# A minibinder against a BACON domain-containing protein

An exposed, acid-rich β-strand poses a double problem for a binder: its backbone needs hydrogen-bond partners in the right register, while its side chains mix carboxylates with patches of nonpolar surface. The site on this BACON domain-containing protein from Muribaculaceae was of that kind, with an acidic loop nearby.

Target sequence: MKRKLSHIIFAAAALLAAVSCSKEEAPVIPLHLTVSTYEVSFDAAGGNQQIDYCYSGDWTEAAEECDWLDTKLFISQEDGSMKTLSITAEENTTGKAREAEIILSVMREGDQPGSIIERLDRVVTVRQAGE

Starting minibinder, 76 residues: HTRKTTRRRVYYEYEEDEDGNTYTYAYVYNEEYYEDEDGNYYYRYEEYVIVWYRDKDGNLYTYYYEYKYEEYLLLQ

The binder's first strand paired with the target's backbone from T60 to C66, and its second and third strands met the target's loop around I75 to G80. Each candidate was made from the best design so far, the incumbent, and compared with it. All structures and binding effects here were computed, and however plausible, they remain unmeasured predictions.

## The strand's tip and the periphery

The first candidate carried T2K. Binder T2 formed a backbone hydrogen bond with target C66. The mutation was predicted to be tolerated, without benefit, and the starting design stayed the incumbent. Lysine kept the same bond in a shifted pose, as might be expected of a contact that uses only the main chain.

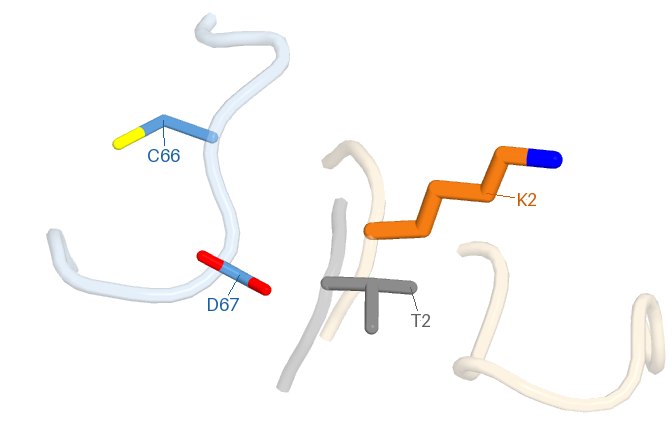
T2K near target C66 and D67, with the old side chain in gray, the new one in orange and target residues in blue. Only one of the repeated predictions is pictured each time, with dashes for its possible hydrogen bonds; the text goes by what most predictions agree on, which may be fewer bonds.

L73F changed a residue on the binder's fourth strand that had no consistent contact with the target. Predicted binding was essentially unchanged. Phenylalanine found no partner either, so the extra ring probably had little to contribute.

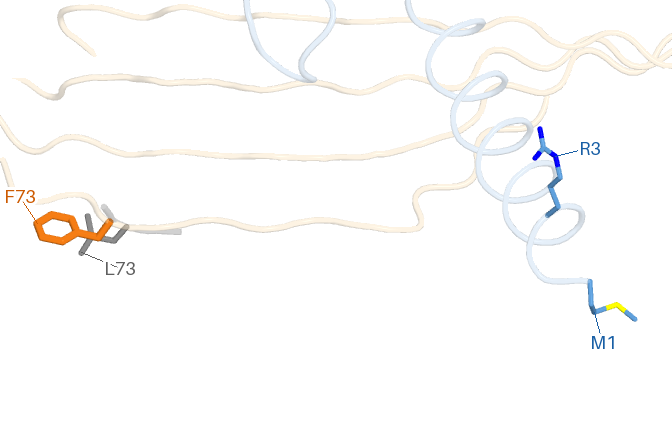
Binder L73F, with target M1 and R3.

## The loop around target E78

W52R replaced a third-strand tryptophan that rested against target I75, Q77 and E78. This mutation was expected to hurt and was not kept. Arginine turned to target D79 and formed a salt bridge, while binder R54 lost its own bridge to E78. The new ion pair apparently could not make up for a broad ring lying against the loop.

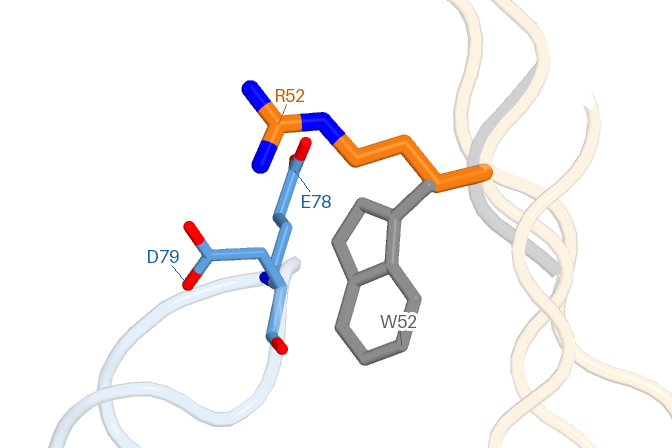
W52R with target E78 and D79, the old binder overlaid on the new pose.

Next came R54H, at the binder arginine that paired with target E78. Neither a gain nor a loss was predicted. Histidine made no lasting contact, but binder W52 adjusted, leaving E78 to touch target G80 and hydrogen-bond to the backbone of Q77. Either the salt bridge was worth little or the rearrangement compensated for it.

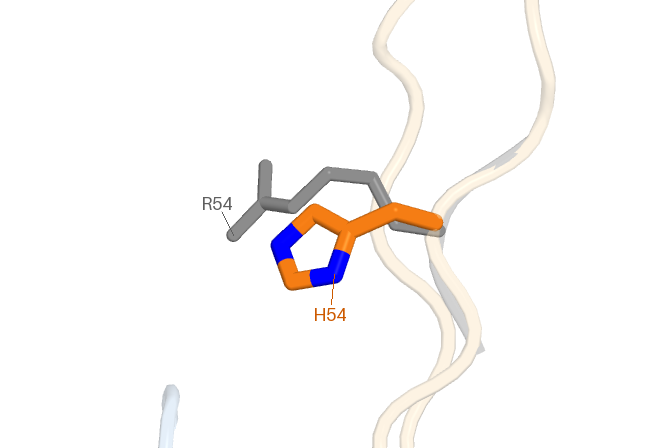
R54H, with the old binder overlaid on the new pose and no target residue near enough to draw.

## The paired strand and outlying tyrosines

Binder R7 lay against target W59 and M107 and formed a salt bridge with E61, though it also sat near the like charge of target R119. R7Y was predicted to weaken binding and was dropped. The binder took a different pose, with tyrosine touching only target A63. Arginine's long, flexible chain may have reached the W59/M107 surface in a way the rigid ring could not.

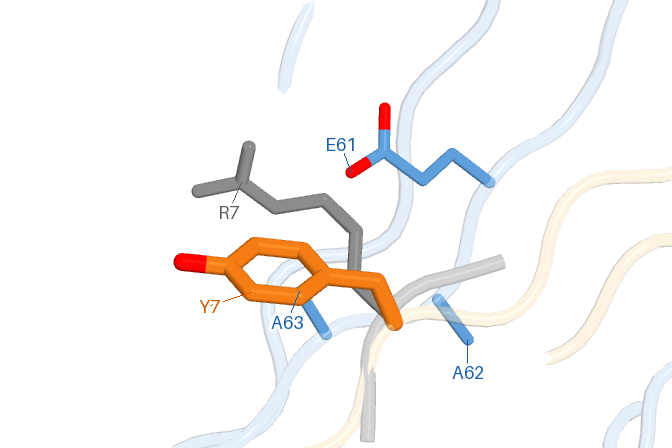
R7Y with target E61, A62 and A63, the old binder overlaid on the new pose.

T5I altered a binder threonine that packed against target E61 and A63. The prediction was neutral. Isoleucine retained the E61 contact but not the one with A63. Both residues are β-branched and well suited to strands, which may explain why they were interchangeable.

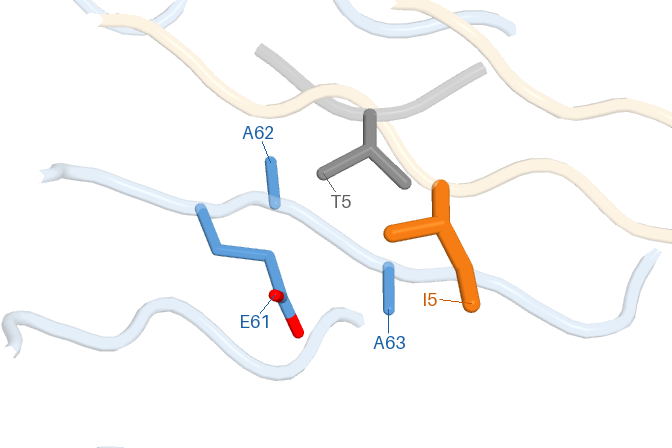
T5I beside target E61, A62 and A63.

Y11F removed the hydroxyl from a first-strand tyrosine that did not reliably touch the target. It was expected neither to help nor to hurt. Phenylalanine also stayed out of contact, suggesting that the hydroxyl had no role at the interface.

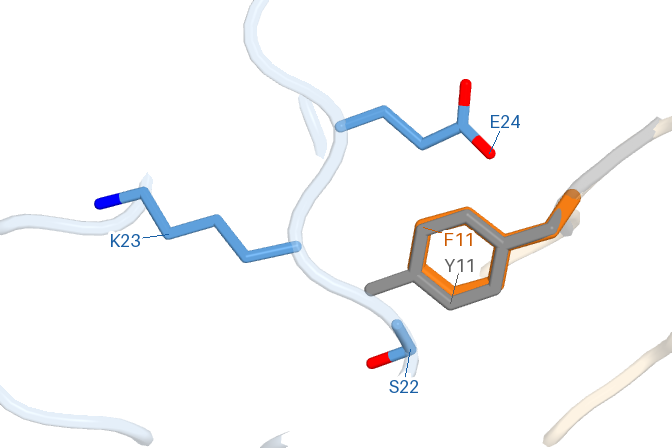
Y11F with target S22, K23 and E24, the old binder overlaid on the new pose.

On the binder's fourth strand, Y72 likewise lacked a regular partner. Y72L left predicted binding about where it was, so the starting design remained the incumbent. Leucine gained no contact, and the choice between aromatic and aliphatic seemed to matter little here.

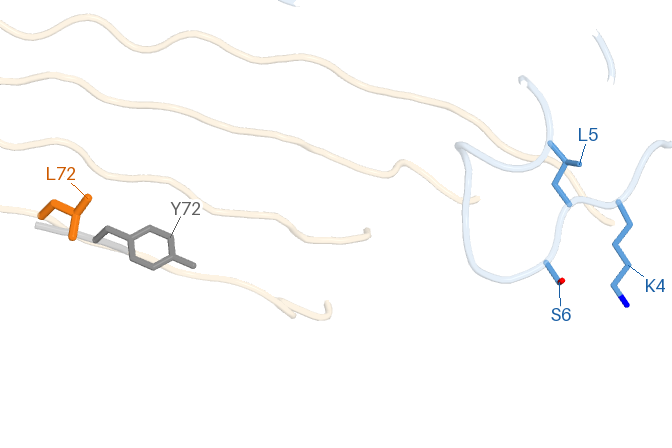
Y72L, with target K4, L5 and S6.

## The groove between target strands

K4I changed a binder lysine with several roles. Its backbone paired with target E64, and it formed a salt bridge with D70 and a hydrogen bond to the backbone of T71, while lying near positively charged K72. The result was a large predicted loss, and the candidate was discarded. No reliable pose emerged, so there were no new contacts to interpret. Isoleucine has neither the reach nor the amino group of lysine, and losing that polar anchor was the likely cause.

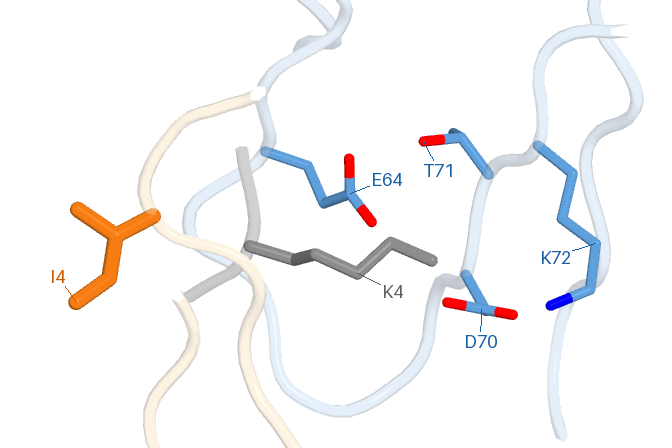
K4I with target E64, D70, T71 and K72, the variant overlaid on the earlier design's pose.

R8Q came further along the same face of the strand. Binder R8 paired with the backbone of target T60, hydrogen-bonded to the backbones of L73 and F74, and lay against L73 and I75. The mutation was predicted to be advantageous, and this candidate became the incumbent. Glutamine gave up the F74 bond but kept the rest, and it both packed against and hydrogen-bonded to target K83. A neutral amide can accept a hydrogen bond from lysine, whereas arginine would repel it, which plausibly explained the gain. The pose also shifted, bringing binder T6 against target A62 and L73 and letting binder Y12 bond to the backbone of target Q77.

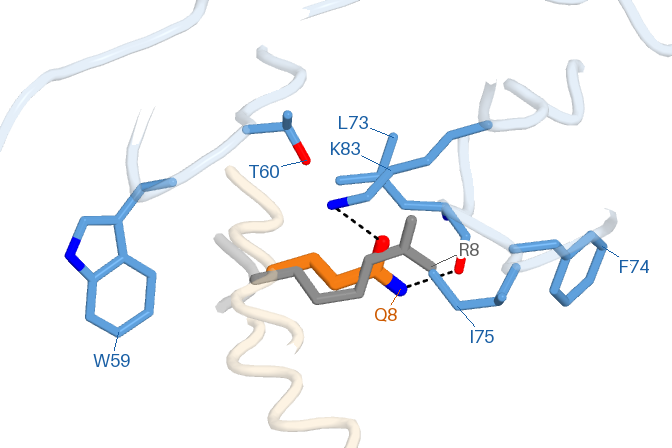
R8Q with target W59, T60, L73, F74, I75 and K83, the old binder overlaid on the new pose.

In the new incumbent, binder T6 paired with the backbone of target A62 and touched A62 and L73. T6I was predicted to be tolerated but offered no advantage and was not retained. Isoleucine kept the backbone bond and spread across target T71, K72 and L73. Meanwhile, binder Q8 and V28 lost contact with target I75, so packing may simply have been traded from one place to another.

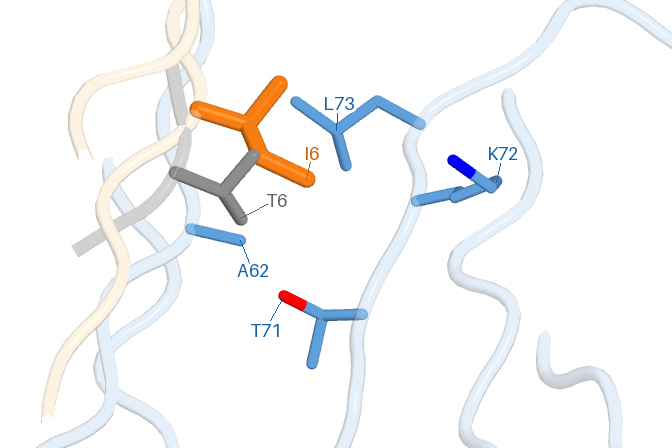
T6I among target A62, T71, K72 and L73.

N30E put a negative charge on the binder's second strand, where asparagine only grazed target L73. It brought a predicted gain and was carried forward, making R8Q/N30E the incumbent. Glutamate also did no more than brush L73, so its own contacts did not explain the result. In the shifted pose, binder K4 packed against target E64 and was no longer close to K72, while binder T6 lost its packing on A62 and L73. The benefit may have been indirect, perhaps through better placement of the lysine.

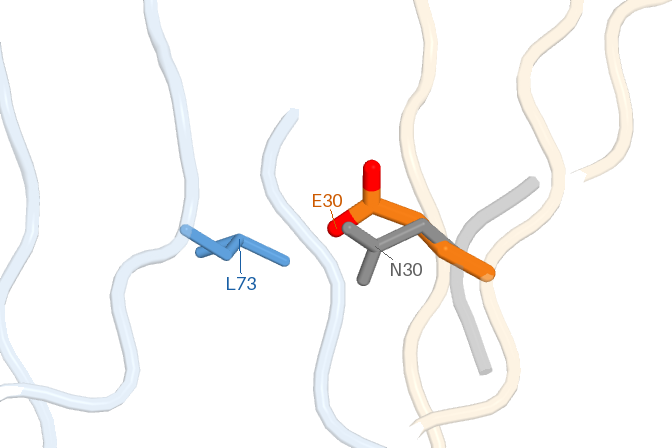
N30E near target L73, the old binder overlaid on the new pose.

## Along the sheet edge

R3G removed a binder side chain that lay against target E65. Its initial salt bridge to that glutamate was already absent in the incumbent. No real change in binding was predicted. Glycine only skimmed target E64, E65 and C66, suggesting that the arginine had contributed little despite its acidic neighbors.

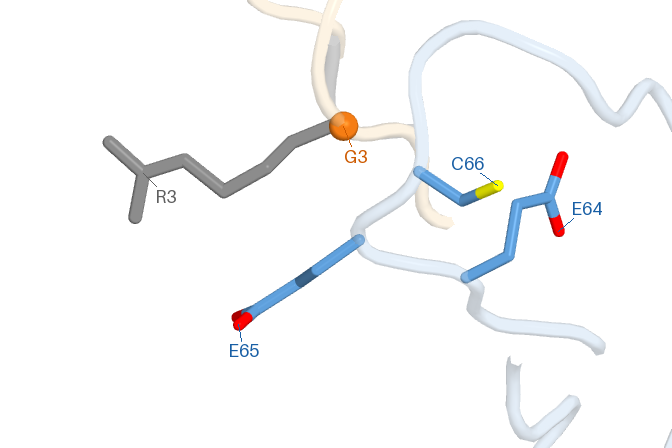
Binder R3G opposite target E64, E65 and C66.

R7P returned to binder position 7, where arginine still rested on target W59 and M107 but no longer paired with E61. It was predicted to be severely damaging and was rejected. Proline had no stable target contact. Binder T5 also lost its packing on target E61, and the hydrogen bonds from binder Q8 to target L73 and binder T24 to target E78 disappeared. Like tyrosine, proline failed to cover W59 and M107. Its constrained backbone and missing amide hydrogen probably distorted the strand as well.

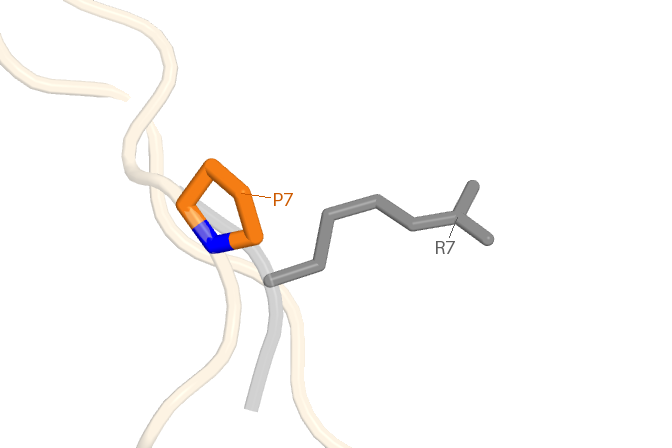
R7P, with the old binder overlaid on the new pose and no target residue within drawing range.

T6I was then tried in the R8Q/N30E background, where binder T6 made only its backbone bond with target A62. The predicted effect was again neutral. Isoleucine added packing on target A62 and L73, but binder K4 came off target E64 and moved back near K72. These changes may have canceled out.

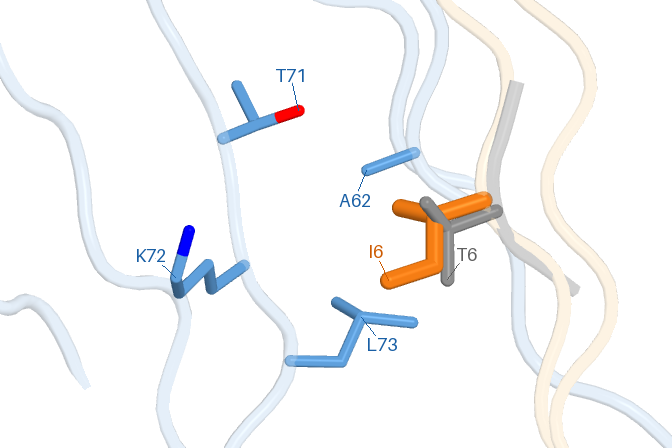
T6I in the R8Q/N30E design, with target A62, T71, K72 and L73.

## The target's N-terminus and the I75 patch

Y65W enlarged a fourth-strand aromatic residue that had no persistent contact with the target. Binding was predicted to stay about the same, and the incumbent stood. Tryptophan did reach K4 and L5 of the target, but this contact far from the main site appeared to be worth little.

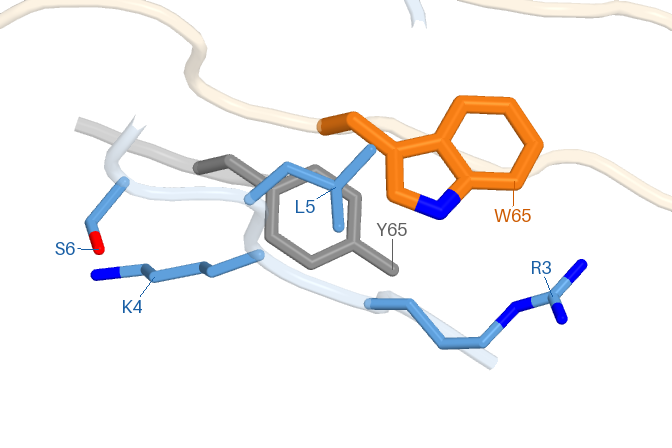
Y65W with target R3, K4, L5 and S6.

W52F put a smaller ring where the binder's tryptophan lay on target I75, Q77 and E78. It was predicted to be tolerated, though no better, and was not adopted. Phenylalanine preserved that packing and added target S76, while binder T24 lost its hydrogen bond to E78. Together with W52R, this suggested that the position needed a surface able to cover the loop, which either aromatic residue could supply.

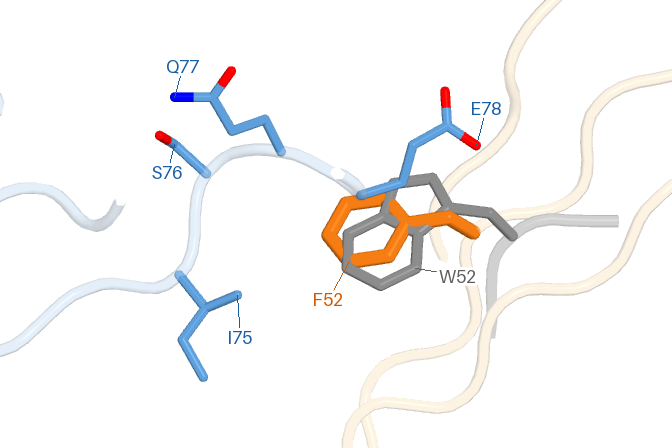
W52F against target I75, S76, Q77 and E78.

I50V shortened a third-strand isoleucine that packed against target I75. The computed outcome was level with the incumbent, which was kept. Valine made only glancing contact with I75. Binder V10, V28 and W52 also bordered that residue, which may have made one methyl group dispensable.

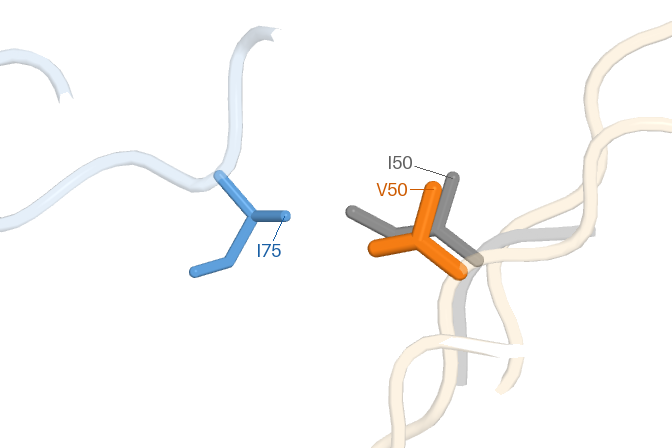
I50V beside target I75.

## What the target wants from a binder

The best design overall was R8Q/N30E. It had a confidently modelled interface and was a large predicted gain over the start.

Final sequence: HTRKTTRQRVYYEYEEDEDGNTYTYAYVYEEEYYEDEDGNYYYRYEEYVIVWYRDKDGNLYTYYYEYKYEEYLLLQ

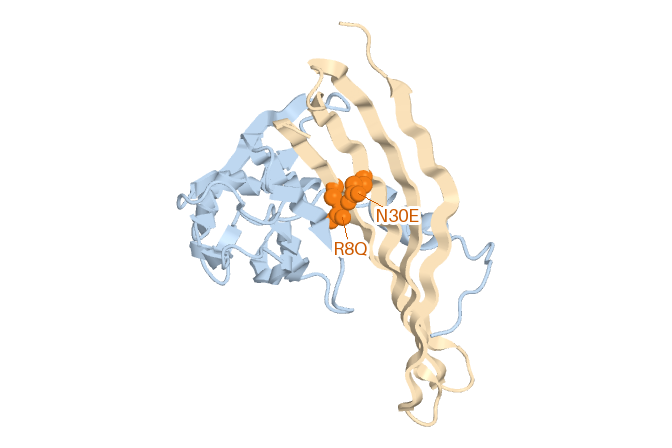
The final complex, with the target in pale blue, the binder in pale orange and the side chains that differ from the start as orange spheres.

The predictions favored an intact first strand, with binder positions 2, 4, 6 and 8 pairing with the backbone of target C66, E64, A62 and T60. Along it, they favored lysine at 4 to reach target D70 and T71, arginine at 7 to lie across W59 and M107, and glutamine at 8 to hydrogen-bond with L73 and K83. Away from that strand, they favored an aromatic ring at binder position 52 against the target's I75–E78 stretch, and glutamate over asparagine at 30, for reasons that remained unclear.

Binder positions 2, 3, 5, 6, 50 and 54 accepted the substitutions tried, as did the outlying sites, and extra contacts alone brought no assured predicted benefit. The changes to avoid were isoleucine at 4, tyrosine or especially proline at 7, and arginine at 52. Acidic as the site was, the predictions favored positive charge only at particular positions, and both retained mutations made the binder less positive.